Editing an antibody against a bacterial pathogenicity locus protein

The surface this antibody covers is made of two helical stretches, the loop that joins them and a short piece of another loop. It belongs to a bacterial protein annotated as "pathogenicity locus", possibly just one domain of it, and mixes charged side chains with nonpolar patches.

The target sequence is: MLQKEKNRTGDLQKIPGVGANMEQYLQNIGIHCIADLKGKDPEELYHLDCLKKGFQEDRCVLYVFRCAVYFAEHEQHENG

The starting binder is an antibody Fv: VH: EVQLVQSGAEVKKPGASVKVSCKASGYTFTNHVIYWVRQAPGQGLEWIGEIEPMFGMTNFNEKFKSRATLTVDTSTSTAYLELSSLRSEDTAVYYCARDGSEDYWGQGTLVTVSS VL: DIQMTQSPSSLSASVGDRVTITCKASQNVYLSGAWFQQKPGKAPKGLIRSATSLESGVPSRFSGSGSGTDFTLTISSLQPEDFATYYCQQGLSLSMTFGQGTKVEIK

The predicted pose of the binder on its target:
């Protein structure tokens, strides 16, 4: 089995709804790979993104963060 | 131009359900959350919940969580609020609104619940 | 839930007056305070987003200030068309909440 680096550029874009812009938003708040999302609170990620930018983001960003955390936490559960 | 056009007024009896539609146009429907607010006669604004149309993900005011259902039909760019087990205190104008950098609201739908 | 409490519940003012409405959040909402105007029989209209940003088409006599738990809407020179009910709102948490409203009456 090949070992994978968890910090590869573009890893985050495997998440549904995460394109280049959303990847940049996540990187700006300290999320660089899918593993970094495990155990994170999507509301806290949204709060950090808003603080970093100095304005309230559209609420759709919050839902992308919810999906991203869910994806990261269920990545290893392949039921079928 | 962005528009949200809601279905017409409804009169319901206690215990019934109502389904209010909100047809969106003038923007990419799946790019914005749609939220729902109601206003009882002479009262303030009460947030009911919201739906993110790309994933169908929802969130609700706990007060409504057991009775409210939010759905979307992306092929028609339409959002729906269904409220079940209606009571007289559910009499209100129901609004849909699009979240985003610019403010857009539907015209409101009066739902009257009376015996 | 984050409660938003407005003050005052109503006020009367003359054309040209400076009007100030305040809103207090029950917990820190950072910059996520917003303000809405509603006239009778009409849907609400957004005025201020992110505490201080005027929405498109809003006259410059409206301004917002504050952060954290304390937010203020100011109308620098009240006009006859400004009589309405004003609501503050927070959209930071998963559950949005509105203040109870402030009715502004023109003397």
């Amino acid at each position: 089995m090949l070992q994978k680096e968890k910090n590869r550029t573009g890893d985050l874009q495997k998440i549904p709804g995460v394109g280049a812009n959303m990847e940049q938003y996540l990187q700006n708040i300290g999320i660089h790979c899918i593993a970094d999302l495990k155990g994170k609170d999507p509301e806290e990620l949204y709060h950090l993104d808003c603080l970093k930018k100095g304005f309230q983001e559209d609420r759709c960003v919050l839902y992308v963060f919810r999906c991203a955390v869910y994806f990261a936490e269920h990545e290893q559960h392949e039921n079928g | 131009e962005v528009q949200l056009v809601q279905s017409g007024a409804e009169v319901k009896k206690p215990g019934a359900s109502v389904k209010v539609s909100c047809k969106a146009s003038g923007y990419t429907f799946t790019n914005h959350v749609i939220y729902w607010v109601r206003q009882a006669p002479g009262q303030g604004l009460e947030w009911i919940g919201e739906i993110e149309p790309m994933f169908g993900m929802t969130n609700f005011n706990e007060k409504f969580k057991s009775r409210a259902t939010l759905t979307v039909d992306t092929s028609t760019s339409t959002a729906y609020l269904e409220l079940s087990s209606l009571r007289s205190e559910d009499t209100a104008v129901y609004y849909c609104a699009r979240d985003g950098s610019e403010d857009y609201w539907g015209q409101g739908t009066l739902v009257t619940v009376s015996s | 839930d984050i409660q938003m409490t407005q003050s005052p519940s109503s006020l009367s003012a003359s054309v040209g007056d400076r009007v100030t409405i305040t809103c207090k959040a029950s917990q820190n909402v950072y910059l996520s305070g917003a303000w809405f105007q509603q006239k009778p029989g009409k849907a609400p209209k957004g005025l201020i987003r992110s505490a201080t940003s005027l929405e498109s088409g809003v006259p410059s006599r409206f301004s917002g200030s504050g952060s954290g738990t304390d937010f203020t809407l100011t109308i620098s020179s009240l006009q006859p068309e400004d009589f309405a009910t004003y609501y503050c709102q927070q959209g930071l948490s998963l559950s949005m909440t509105f203040g109870q409203g402030t009715k502004v009456e023109i003397k």

Binder residues carry the prefix HC (heavy chain) or LC (light chain), and residues without a prefix belong to the target. Numbering is sequential along each chain. Each candidate is built from, and compared with, the best design so far, called the reference. All structures and binding effects here are computed, not measured, and may be mistaken.

What does LC S50V do? It is predicted to diminish binding. The serine, in CDR-L2, rests against F55 and hydrogen bonds to the backbone of Q56. Valine keeps the F55 contact but has no hydroxyl to make the bond, which may contribute to the loss. The starting design remains the reference.

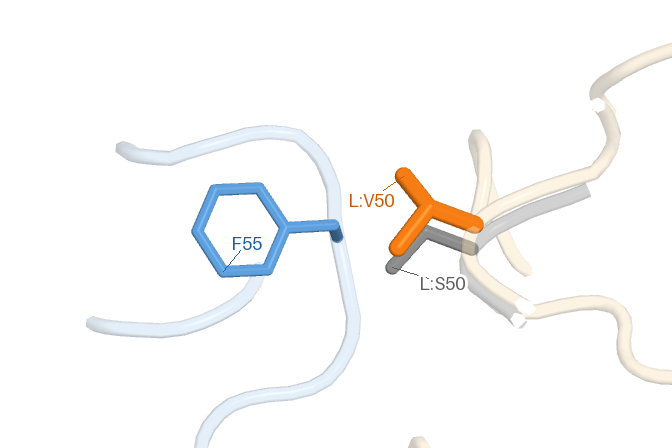
LC S50V beside target F55, with the old binder laid onto the new pose, the old side chain in gray, the new one in orange and the target residue in blue. Here and below, any dashes link polar atoms that lie close in one sampled model; the text follows the consensus of the predictions, so the two can differ.

How does HC V33T + LC L94Y fare? The result is a large predicted loss. In the reference, HC V33 in CDR-H1 sits against R59, C60 and Y63, while LC L94 in CDR-L3 meets E43 and L62 and bonds to R59 through its backbone. The candidate cannot be placed reliably on the target and is dropped. Either threonine's polarity or tyrosine's bulk could be responsible.

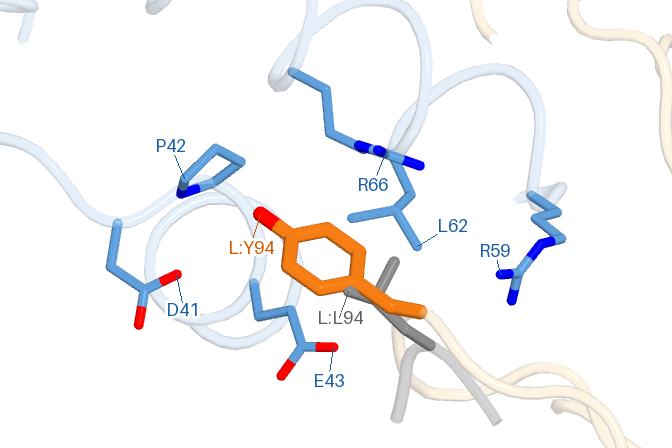
LC L94Y among target residues including E43, R59, L62 and R66.

What about HC V33L alone? This edit is predicted to diminish binding. Leucine still touches R59 and Y63 but loses C60, and HC E50 no longer packs against R59. Both side chains are nonpolar, so the site seems to prefer valine's compact shape, and valine stays.

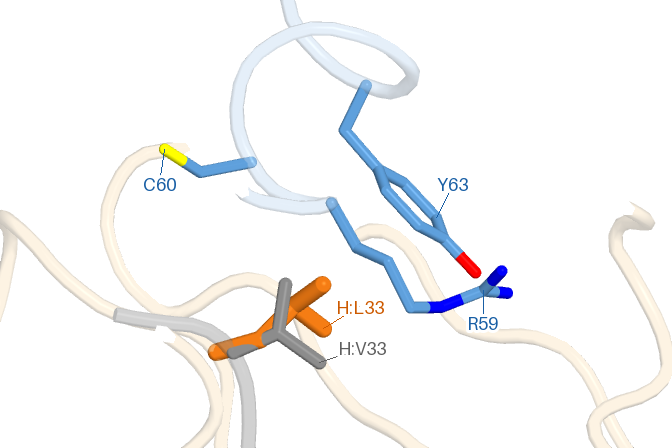
HC V33L with target R59, C60 and Y63.

Where does HC F55L + LC S32I lead? It brings a predicted gain and becomes the reference. In CDR-H2, leucine covers P16, V64 and C67 just as phenylalanine does. In CDR-L1, a serine that only grazes Q56 gives way to an isoleucine lying against Y46, H47, C50 and Q56. Elsewhere, the heavy chain picks up contacts with G17, C60 and C67, while a few others go, including the LC G91 backbone bond to Q56. Filling an underused space with isoleucine is a plausible explanation, but neither edit is tested alone.

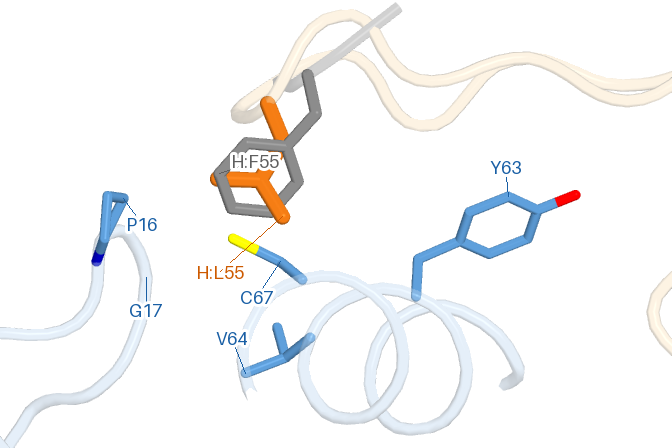
HC F55L with target P16, G17, Y63, V64 and C67.

What happens with LC Y30F + LC R49Y? Binding is predicted to diminish sharply. In the reference, LC Y30 in CDR-L1 leans on H47 and L51, and the framework residue LC R49 touches Q56 and forms a salt bridge with D58. The edits remove a hydroxyl from the first and a positive charge from the second. Losing the salt bridge is a natural suspect, but the modelled complex is too uncertain to show a cause. Neither edit is kept.

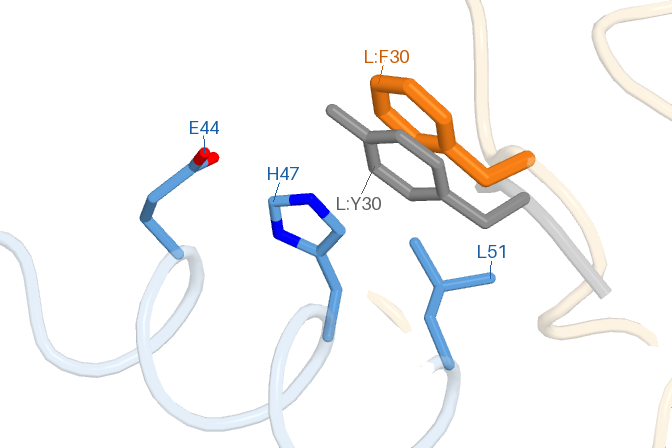
LC Y30F, laid onto the earlier design's pose, near target E44, H47 and L51.

And LC Y30M? That is a predicted loss, so tyrosine stays. Methionine reaches the same H47 and L51, but across the interface the heavy chain gives up contacts with P16 and C67 and a hydrogen bond to R66. A rigid ring may hold the antibody's orientation better than a flexible side chain does.

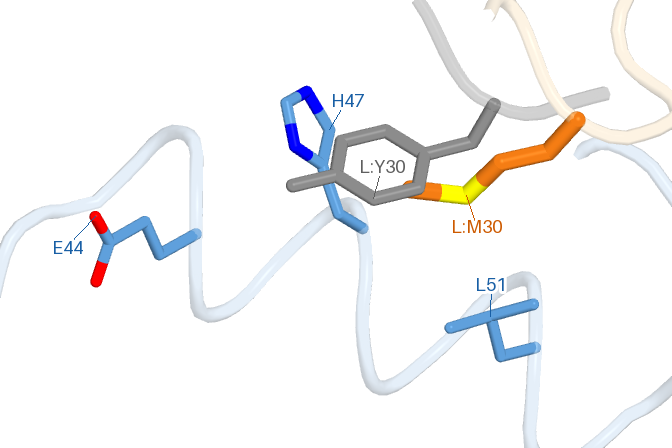
LC Y30M with target E44, H47 and L51.

Does LC L31F make a difference? Predicted binding is essentially unchanged. This CDR-L1 leucine touches F55, whereas phenylalanine spreads over C50, L51, G54 and F55. Next door, however, LC I32 loses Y46 and H47. The larger ring appears to gain contact at its neighbor's expense, and the reference stands.

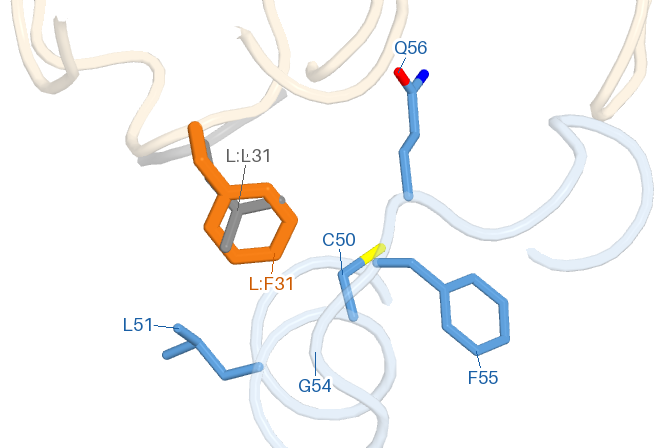
LC L31F with target C50, L51, G54, F55 and Q56.

What comes of HC G100L + LC L92Y? A large predicted loss rules the pair out. In the reference, HC G100 in CDR-H3 just brushes D58, and LC L92 in CDR-L3 lies against H47. Both edits add bulk, and replacing glycine also restricts the backbone. Crowding or a distorted loop is possible, but there is no dependable model of this complex to inspect.

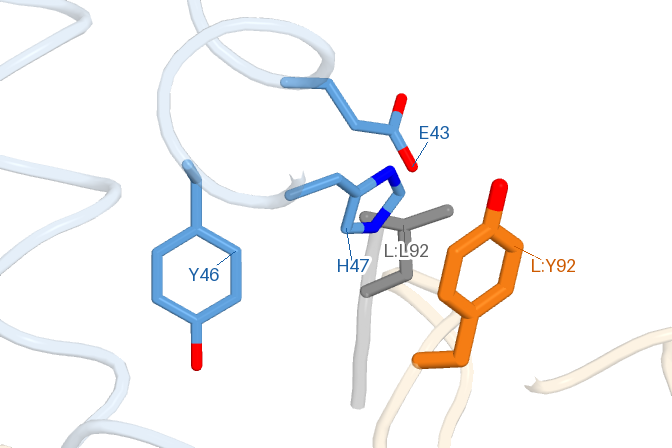
LC L92Y near target E43, Y46 and H47.

How about LC L94M + LC M96F, both in CDR-L3? Together they are predicted to diminish binding. LC M94 keeps the backbone bonds to E43 and R59 and the contacts with L62 and R66, but trades packing against Y63 for E43. LC F96 meets R59 as the methionine does. The heavy chain meanwhile loses contacts with P16, G17 and C60, suggesting that the pair shifts how the antibody sits. The candidate is set aside.

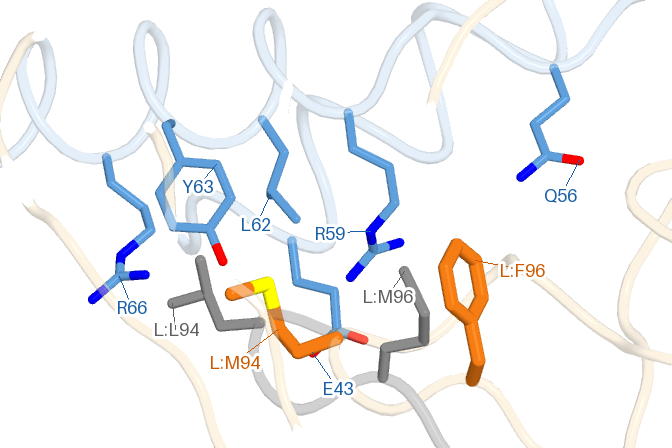
LC L94M + LC M96F with target E43, Q56, R59, L62, Y63 and R66.

What is the effect of HC T58P + HC D99H? It is a predicted loss, and the reference holds. In CDR-H2, proline gives up the threonine's backbone hydrogen bond to R66. In CDR-H3, histidine removes a negative charge close to the acidic D58, keeps the bond to the R59 backbone and adds one to Q56. Other hydrogen bonds appear too, but D58 loses its salt bridge with LC R49 and its bond to the HC S101 backbone. Any relief from repulsion seems to be outweighed, though the two edits cannot be separated.

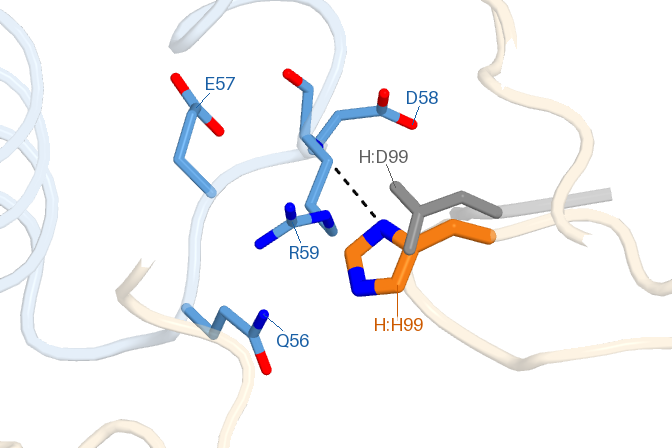
HC D99H with target Q56, E57, D58 and R59.

What does HC E52F change? It is predicted to boost binding, and this candidate becomes the reference. Glutamate and phenylalanine both contact C60 and Y63 from this CDR-H2 position, and HC M54 loses its touch on G17, so the contacts alone do not explain the gain. An aromatic ring probably suits a cysteine and a tyrosine better than a carboxylate, which is costly to pull out of water.

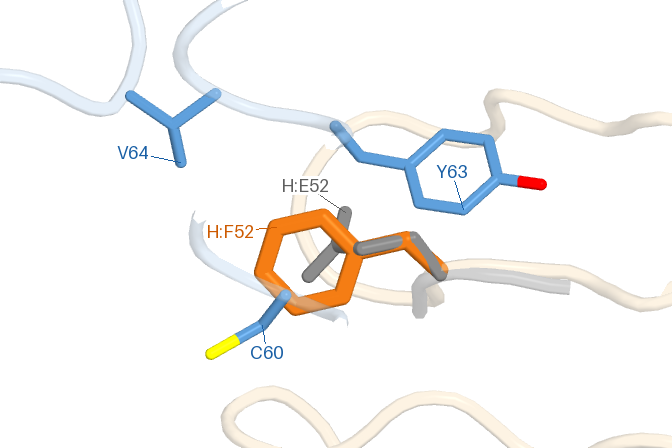
HC E52F with target C60, Y63 and V64.

How does LC S50T compare? It comes out as a predicted loss and is not kept. Threonine retains both the F55 contact and the bond to the Q56 backbone, yet LC L31 loses Q56 and LC I32 loses Y46. A hydroxyl is evidently not enough. Threonine and valine both branch close to the backbone, and that width may fit poorly here.

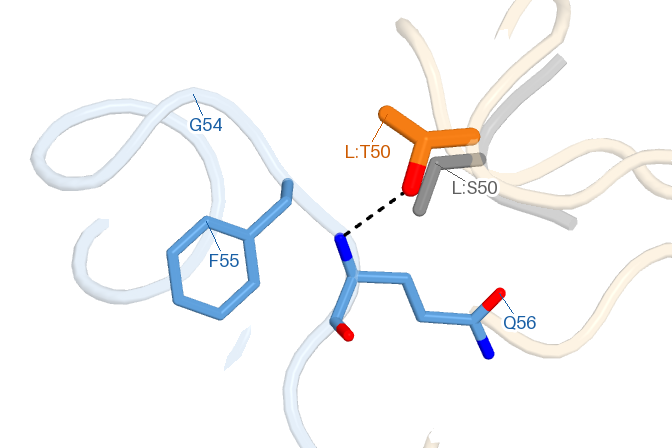
LC S50T with target G54, F55 and Q56.

What if the edit is LC G91E? Binding is predicted to diminish, so this CDR-L3 glycine stays. Glutamate keeps the backbone bond to R59 and adds a hydrogen bond to Q56, but LC L31 parts from G54 and LC S50 from F55. The new bond may not repay the cost of fitting a charged side chain where there was none.

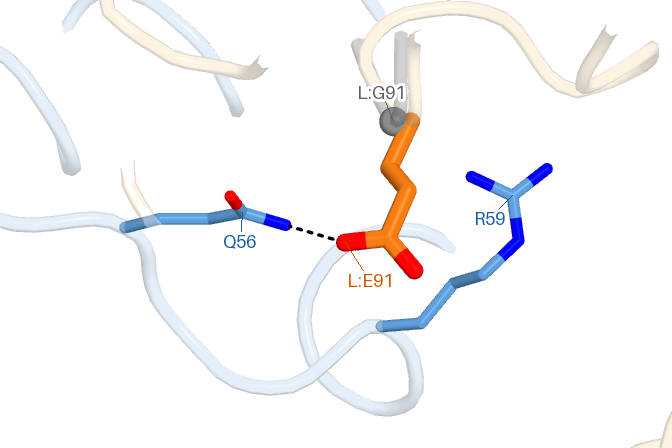
LC G91E with target Q56 and R59.

Where does HC N31D + LC L31F land? It is predicted to bind about as well as the reference, which is retained. The CDR-H1 residue only skims C60 in either form. LC F31 again adds C50 and L51, but gives up the leucine's contact with Q56, while LC Y30, LC I32 and LC S50 lose L51, Y46 and F55 respectively. As before, contact seems merely to be redistributed.

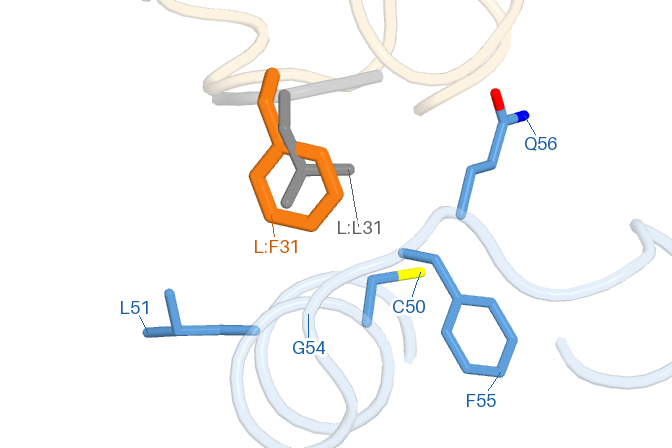
LC L31F beside target C50, L51, G54, F55 and Q56.

What does HC N31D do by itself? Predicted binding stays level, and the edit is not carried forward. Asparagine and aspartate both hardly reach C60, so the position is probably too peripheral for the added charge to matter.

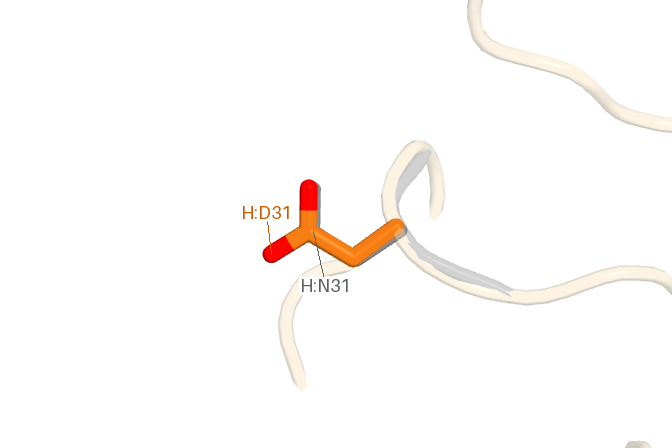
HC N31D, with no target residue close enough to be drawn.

The best design overall carries HC E52F + HC F55L + LC S32I. It shows a large predicted gain over the start, and its interface is modelled with confidence.

Its sequence is: VH: EVQLVQSGAEVKKPGASVKVSCKASGYTFTNHVIYWVRQAPGQGLEWIGEIFPMLGMTNFNEKFKSRATLTVDTSTSTAYLELSSLRSEDTAVYYCARDGSEDYWGQGTLVTVSS VL: DIQMTQSPSSLSASVGDRVTITCKASQNVYLIGAWFQQKPGKAPKGLIRSATSLESGVPSRFSGSGSGTDFTLTISSLQPEDFATYYCQQGLSLSMTFGQGTKVEIK

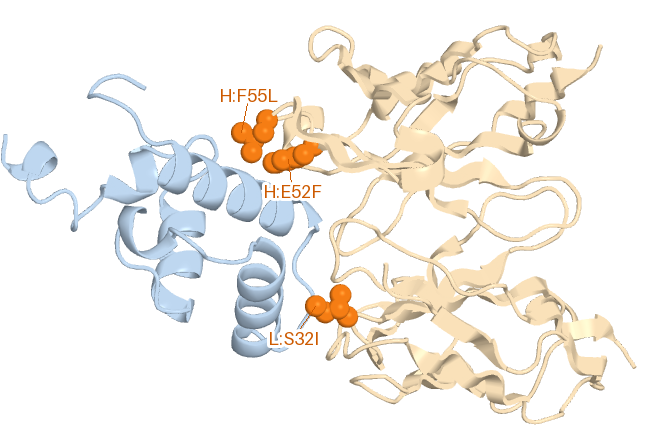
The whole final complex, with the target in pale blue, the binder in pale orange and the side chains that differ from the start as orange spheres.

For this target, the predictions favor a polar center flanked by nonpolar contacts. At the center, HC E50 pairs with R59 and LC R49 with D58, supported by hydrogen bonds from both CDR3 loops. On one flank, the patch formed by P16, C60, Y63, V64 and C67 is best served by a compact valine at HC 33 and an aromatic ring at HC 52, with leucine accepted at HC 55. On the other, the favored design sets LC I32 against Y46, H47 and C50, and the ring of LC Y30 over H47 and L51.

The predictions also favor keeping serine at LC 50 and glycine at LC 91. They argue against combinations that break the D58 salt bridge or add bulk to the CDR3 loops, although that evidence comes from paired edits. An added contact is no guarantee of a predicted gain, especially when neighboring residues lose theirs.